# Fitting a minibinder to a RiboL-PSP-HEPN domain-containing protein

How does a small helical protein cover a greasy surface that is interrupted by polar and charged groups? This site on a RiboL-PSP-HEPN domain-containing protein mixes leucines, methionines and prolines with aspartates, amides and exposed backbone. A binder has to shield the former from water without stranding the latter.

Target sequence: MASVSNPEQERFFAVMALHNYFLNADFLRDLFMKRIKRNQSPSDVNPVTAMDDLIAMSLWYATVYVVMEGWREAKLSDPEVDELLADRHVERLRRFRNQVFHYQRAYDNPKLLEFLGADDADAHAATDWIKRTHKALGRAIQQAAEDILRSERDADGAPT

Starting binder, 64 residues: DDELKELIKEVFEEAAKPGPNRNELLMKLIFVLQMIIINPEGASEEETKEVVEIFYKLFSVLFN

Folding the sequences together gives this model.
């Protein structure tokens, strides 16, 4: 690792670490979407398939929250991400992630259900928000990495 | 068995309401699905199929 005297390189590695978590979220979203597309007209529907779809969605959602934590810790900024992270769904997703990744003795914990929505309108709003948030994080993280690489190329090539 | 049959009946009754409580239905569905996975003989094939159909109908808003 380069020395701590190179703050641009240190920022790049922090962004790459964040990108690694985003790849987890992206993999899980793709897994869930492929499963749901296949299961929309199931010829042999069973409880395991239904639970696996719920699990894939739950892991995707919870992992998106982990990416949001890393975005804030890396002190990144993007107008679209900033607006999405001010949304009322952020705190609901935090509680969802806690139920997914931290053992809860009480089975009937409403925190997971709170994010998923009390009616169809709430469910649409939550789904729309998390899809937009996932997409915006992916774009913004990639842009942050590209900006740092461009800045390093310009600094290395410029006489000083 | 008898507990699972009662829970399945509760799921069917809630799902049949004109405005079912989504949170209560989903919580019961998840628990019933887990119980059927643990003990498949505790529900008939017809009950199992209907439970799974209700689950996917409830989640149709997520499958854009």
């Amino acid at each position: 690792m380069a020395s701590v005297s190179n703050p641009e390189q240190e920022r790049f590695f922090a962004v790459m670490a964040l990108h690694n978590y985003f790849l987890n979220a992206d993999f899980l979203r793709d897994l869930f979407m492929k499963r749901i597309k296949r299961n929309q007209s199931p010829s042999d529907v069973n409880p395991v398939t239904a639970m696996d779809d719920l699990i894939a969605m739950s892991l995707w959602y919870a992992t998106v929250y982990v990416v949001m934590e890393g975005w804030r810790e890396a002190k990144l900024s993007d107008p679209e991400v900033d607006e999405l992270l001010a949304d009322r769904h952020v705190e609901r997703l935090r509680r969802f992630r806690n139920q997914v990744f931290h053992y809860q003795r009480a089975y009937d914990n409403p925190k997971l259900l709170e994010f998923l929505g009390a009616d169809d309108a709430d469910a649409h709003a939550a789904t729309d928000w998390i899809k937009r948030t996932h997409k915006a994080l992916g774009r913004a993280i990639q842009q942050a990495a590209e900006d740092i690489l461009r800045s390093e190329r310009d600094a290395d090539g410029a006489p000083t | 068995d008898d507990e699972l049959k009662e829970l399945i009946k509760e799921v069917f009754e809630e799902a049949a309401k004109p405005g079912p409580n989504r949170n209560e239905l989903l919580m019961k569905l998840i628990f019933v699905l887990q119980m059927i996975i643990i003990n498949p003989e505790g529900a008939s094939e017809e009950e199992t199929k209907e439970v799974v159909e209700i689950f996917y109908k409830l989640f149709s808003v997520l499958f854009n």

The binder meets the target with its helices 2 and 3. Each candidate is compared with the parent sequence, the best design so far, and substitutions always refer to the binder. All structures, and all verdicts on whether binding rises, falls or holds, come from computation rather than measurement.

## Helix 2 and the ends of helix 3

Q: What does N23→Q/L29→V do in helix 2?

A: Predicted binding is unchanged. Binder N23 rests against target L113 and A118. The longer glutamine keeps both, reaches target G117 and hydrogen-bonds to the backbone of target L113, with no net benefit. Neither leucine nor valine at binder position 29 holds a steady contact.

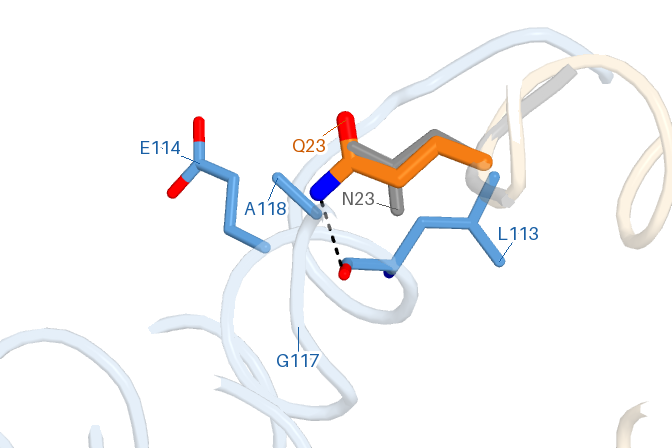
N23→Q near target L113, G117 and A118, with the old side chain gray, the new one orange and target residues blue. The close-ups each come from a single predicted structure, whose polar contacts are dashed; the text follows the consensus of the predictions, so the two can differ.

Q: What happens with R22→M in helix 2 and F63→M in helix 3?

A: Computed binding holds level. Methionine 22 keeps the arginine's packing on target A118 and D119 but gives up its salt bridge to D120 and its hydrogen bond to the G117 backbone. Methionine 63 stays on target F32 and trades I36 for M57. Those polar bonds may be worth little, or the other substitution may offset their loss.

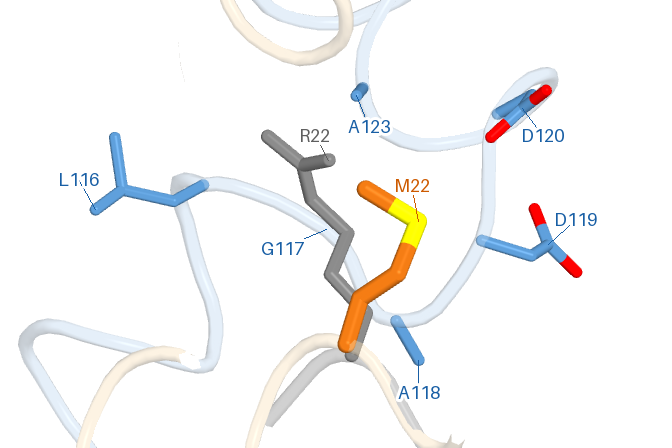
R22→M beside target G117, A118, D119 and D120.

Q: How does T48→Q, in helix 3, fare?

A: It is predicted to bind about as well as the parent sequence. Threonine and glutamine both lie against target P47, whose ring offers no hydrogen-bond partner for the new amide. Binder I30 and L33 slip off target M51 without evident cost.

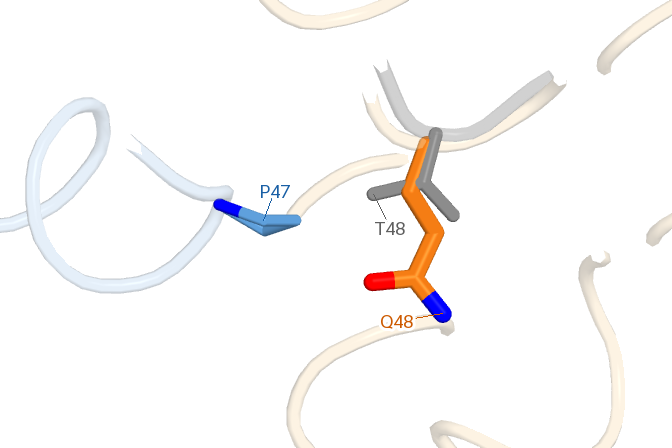
T48→Q next to target P47.

## The hydrophobic middle and its polar neighbors

Q: What follows from F59→M in helix 3?

A: Predicted binding stays put. The phenylalanine covers target L54 and M57, while methionine keeps only M57. A flexible nonpolar side chain apparently serves as well as a ring here.

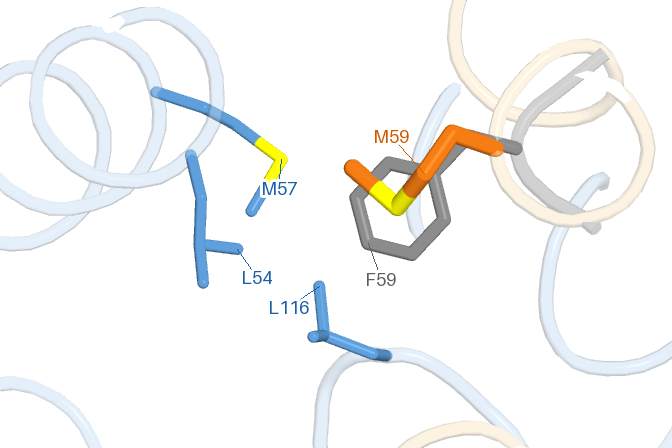
F59→M with target L54, M57 and L116.

Q: And Q34→H in helix 2?

A: It is expected neither to help nor to hurt. Like glutamine, histidine packs on target M51 and Y107 and hydrogen-bonds to Y107. Both side chains can donate and accept hydrogen bonds, which probably makes the exchange easy.

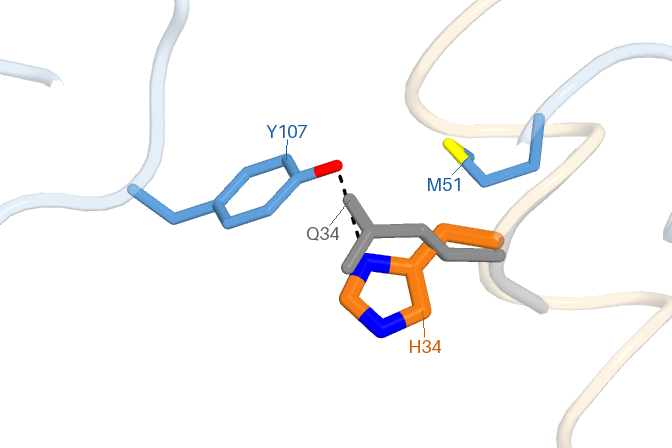
Q34→H beside target M51 and Y107.

Q: What is the effect of Y56→N in helix 3?

A: Computed binding is about the same. The tyrosine packs on target V45, A50 and D53 and hydrogen-bonds to D53, whereas the short asparagine only grazes that area. Binder K49 picks up target V45, but the contacts do not really explain why the loss is tolerated.

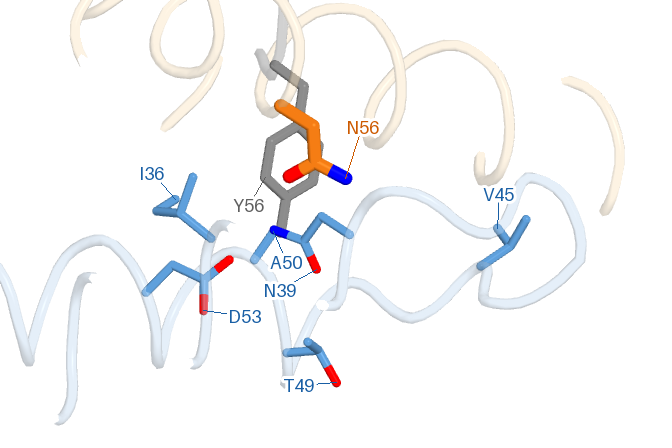
Y56→N among target V45, A50 and D53.

Q: What about Y56→H/L62→K, both in helix 3?

A: This candidate is predicted to bind worse. Histidine 56 loses the tyrosine's packing and its bond to target D53. Lysine 62 settles on target A123 and H124, which leucine did not hold, but brings a charge to that surface. Binder R22 also loses its bonds to target G117 and D120. Since asparagine at 56 was tolerated, the missing tyrosine cannot simply be blamed.

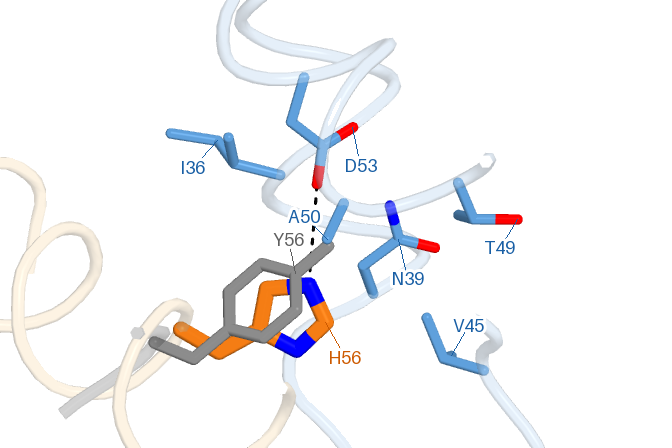
Y56→H among target V45, A50 and D53.

## Along helix 3

Q: What does S60→A do?

A: Predicted binding is improved, and this candidate becomes the parent sequence. Neither serine nor alanine holds a steady target contact, so direct contacts do not explain the gain. Nearby, binder Y56 now also packs on target I36 and N39, and binder L62 on target H124. The helix may sit a little differently against the target.

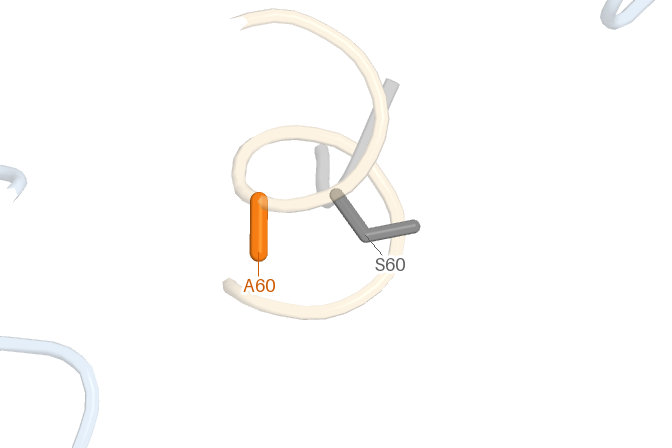
S60→A, with no target residue close enough to be drawn.

Q: How does Y56→W fare together with N64→Q, at the binder's tail?

A: Computed binding goes down. Tryptophan packs on target N39 and Q40 and hydrogen-bonds to the N39 backbone, but abandons I36, V45, A50 and D53. The bulkier ring may not fit the tyrosine's place. Binder position 64 goes from brushing target Q40 to no steady contact, and its share in the result is unknown.

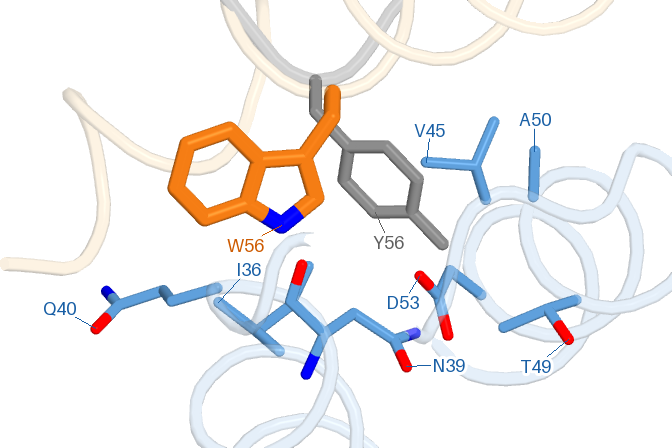
Y56→W with target I36, N39, Q40, A50 and D53.

Q: What does Y56→N do now that the parent sequence carries A60?

A: It is expected to hurt. Asparagine hardly reaches target A50 and D53, giving up the tyrosine's packing from I36 to D53 and its hydrogen bond. The same substitution was neutral earlier, plausibly because the tyrosine then covered less of the target. A substitution's effect can depend on its background.

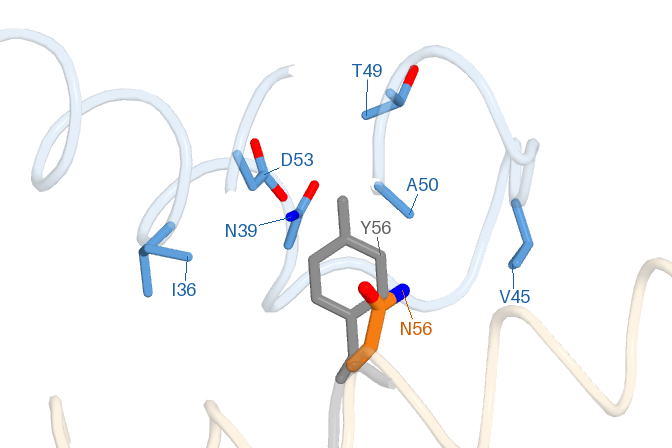
Y56→N among target I36, N39, V45, A50 and D53.

Q: What comes of T48→S/F63→Y, at opposite ends of the helix?

A: The pair is predicted to bind better and is carried forward. Serine 48 largely lets go of target P47. Tyrosine 63 keeps the phenylalanine's current contacts with target F32, M33, T127 and K131, trades W60 for I36, and adds a hydrogen bond to target Y61. A ring that retains its packing while finding a partner for its hydroxyl is an attractive explanation, but neither substitution is tested alone.

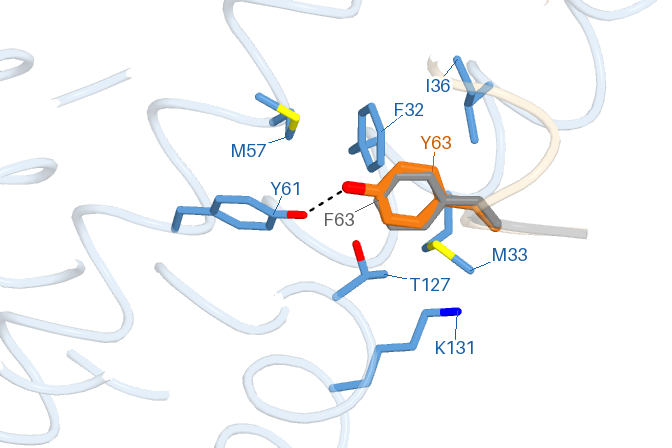
F63→Y among target F32, M33, I36, Y61, T127 and K131.

Q: What if A60→S restores the original serine?

A: Predicted binding is unchanged, and the parent sequence keeps A60. Both side chains now lie against target Q40. Alanine's earlier advantage does not show in this background, for reasons the contacts leave open.

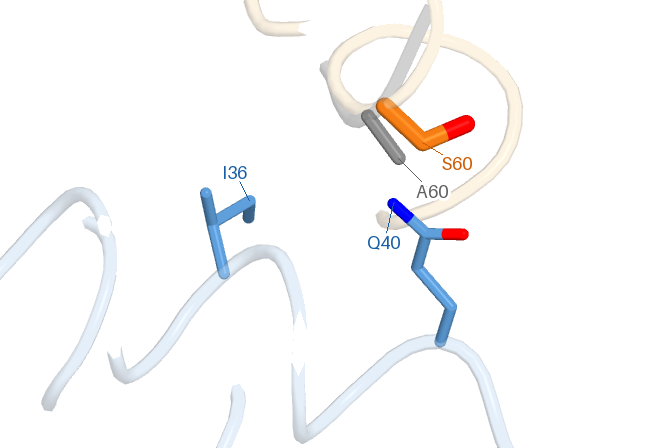
A60→S near target I36 and Q40.

## Nonpolar side chains and polar edges on both helices

Q: What is the outcome of I30→L in helix 2 with L62→I in helix 3?

A: The candidate is expected to be a weaker binder. Position 30 packs on target L54 either way. Isoleucine 62 only skims target A123 and H124, where leucine packed, and loses a backbone hydrogen bond to target K131. Binder R22 also releases the backbone of target L116. Looser packing at 62 may contribute, though the substitutions cannot be separated.

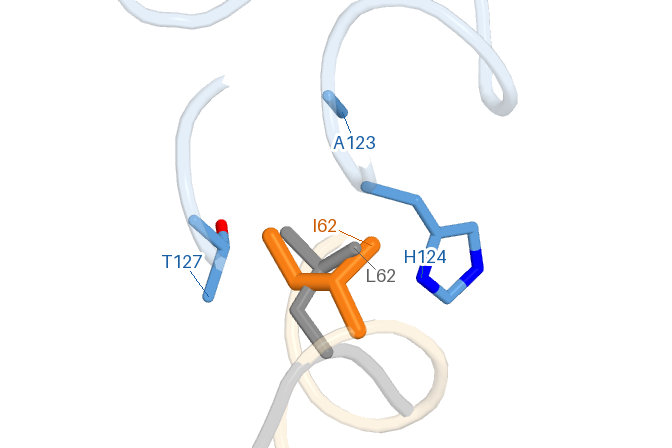
L62→I beside target A123, H124 and T127.

Q: And F55→M/L62→V in helix 3?

A: Computed binding neither rises nor falls. Methionine 55 keeps target A50 but loses L54. Valine 62 packs on target A123, H124 and T127, without the backbone bond to K131. Valine branches near the backbone just as isoleucine does, so neither that shape nor the missing bond seems enough to explain the previous result.

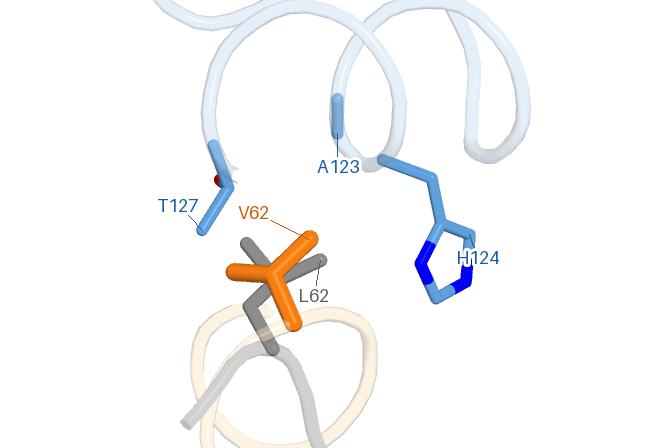
L62→V beside target A123, H124 and T127.

Q: What does N23→T/Q34→K do in helix 2?

A: Computed binding goes up, making this the new parent sequence. Position 23 moves from target A118 to P110, where threonine's methyl group could suit the proline ring. Binder M27 also gains P110, and binder R22 forms a backbone-to-backbone hydrogen bond with target A118. Lysine 34 keeps target M51 but loses the glutamine's packing and hydrogen bond with Y107. The start of the helix may be better seated, but the credit belongs to the pair.

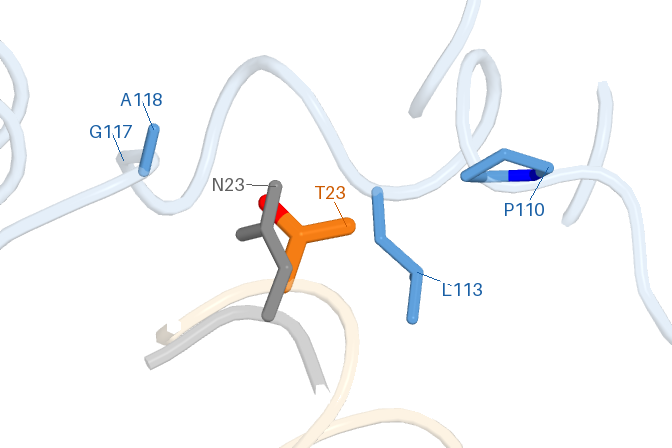
N23→T with target P110, L113, G117 and A118.

Q: How does Y56→L fare in helix 3?

A: Predicted binding is reduced. In this parent sequence, the tyrosine packs on target I36, N39, V45, A50 and D53, and hydrogen-bonds to D53 and the backbone of T49 and A50. Leucine makes only glancing contact with target Q40 and D53. It is shorter and has no hydroxyl, which suggests that hydrophobicity alone is not enough here.

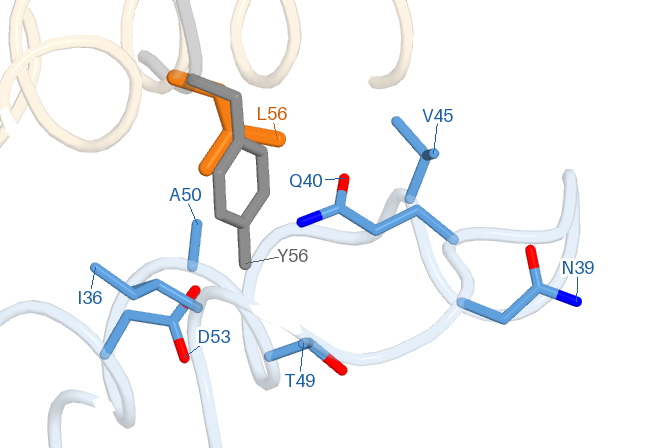
Y56→L among target I36, N39, Q40, T49, A50 and D53.

Q: What is the effect of A60→G in helix 3?

A: It is predicted to make no real difference, so A60 stays. Alanine lightly brushes target I36 and Q40, while glycine makes a backbone hydrogen bond to Q40. That bond may offset glycine's usual cost to a helix.

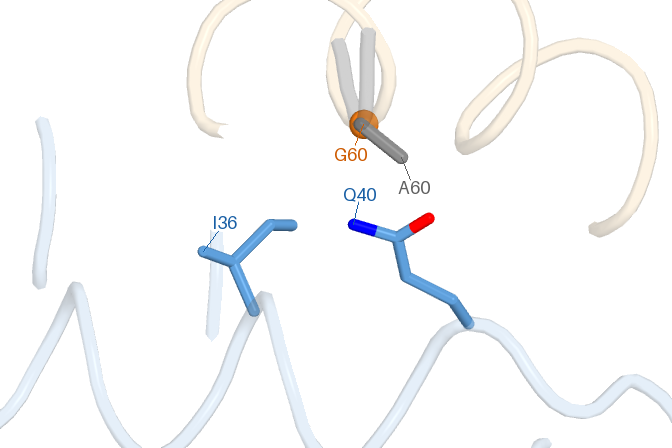
A60→G near target I36 and Q40.

## The whole interface

The best design carries N23→T/Q34→K/T48→S/S60→A/F63→Y. It is predicted to bind far better than the starting binder, and its interface is modelled with confidence.

Final binder: DDELKELIKEVFEEAAKPGPNRTELLMKLIFVLKMIIINPEGASEEESKEVVEIFYKLFAVLYN

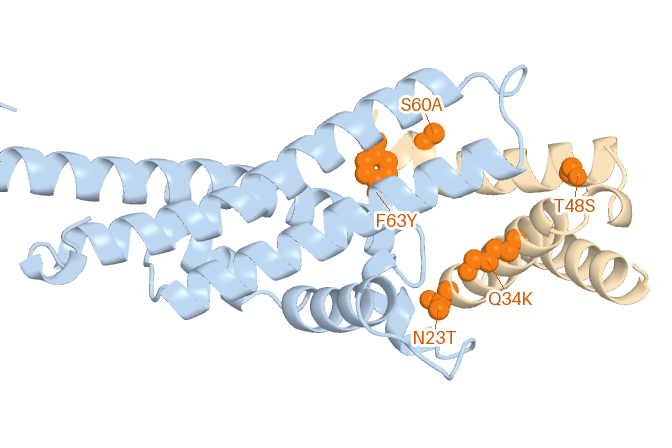
The final complex, with the target pale blue, the binder pale orange and side chains that differ from the start as orange spheres.

The predictions favor a nonpolar core. Binder L33, I36, I37 and V52 surround target P47, while binder I30, F55 and F59 cover target A50, L54 and M57. Binder L26, M27 and F31 extend the packing to target L116, L113 and Y107. Many of these were never varied, so their importance is inferred from contacts. Methionine is tolerated at 59 and, in a pair, at 55.

Where packing and polar groups meet, the predictions favor tyrosine. The clearest case is binder position 56, reaching target A50 and D53. Once A60 is present, asparagine and leucine there each reduce predicted binding, as does tryptophan in a pair. Tyrosine at 63, reaching target F32 and Y61, is favored together with S48.

At the edges, the predictions favor T23 against target P110 together with K34 against target M51, and a small residue at 60. Position 62 takes leucine or, in a pair, valine against target A123 and H124. The pairs containing lysine or isoleucine there are best avoided. Binder R22 grips the target loop around A118, but its starting salt bridge is absent from the best design. An extra hydrogen bond does not by itself promise better predicted binding, especially when it comes at the expense of established packing.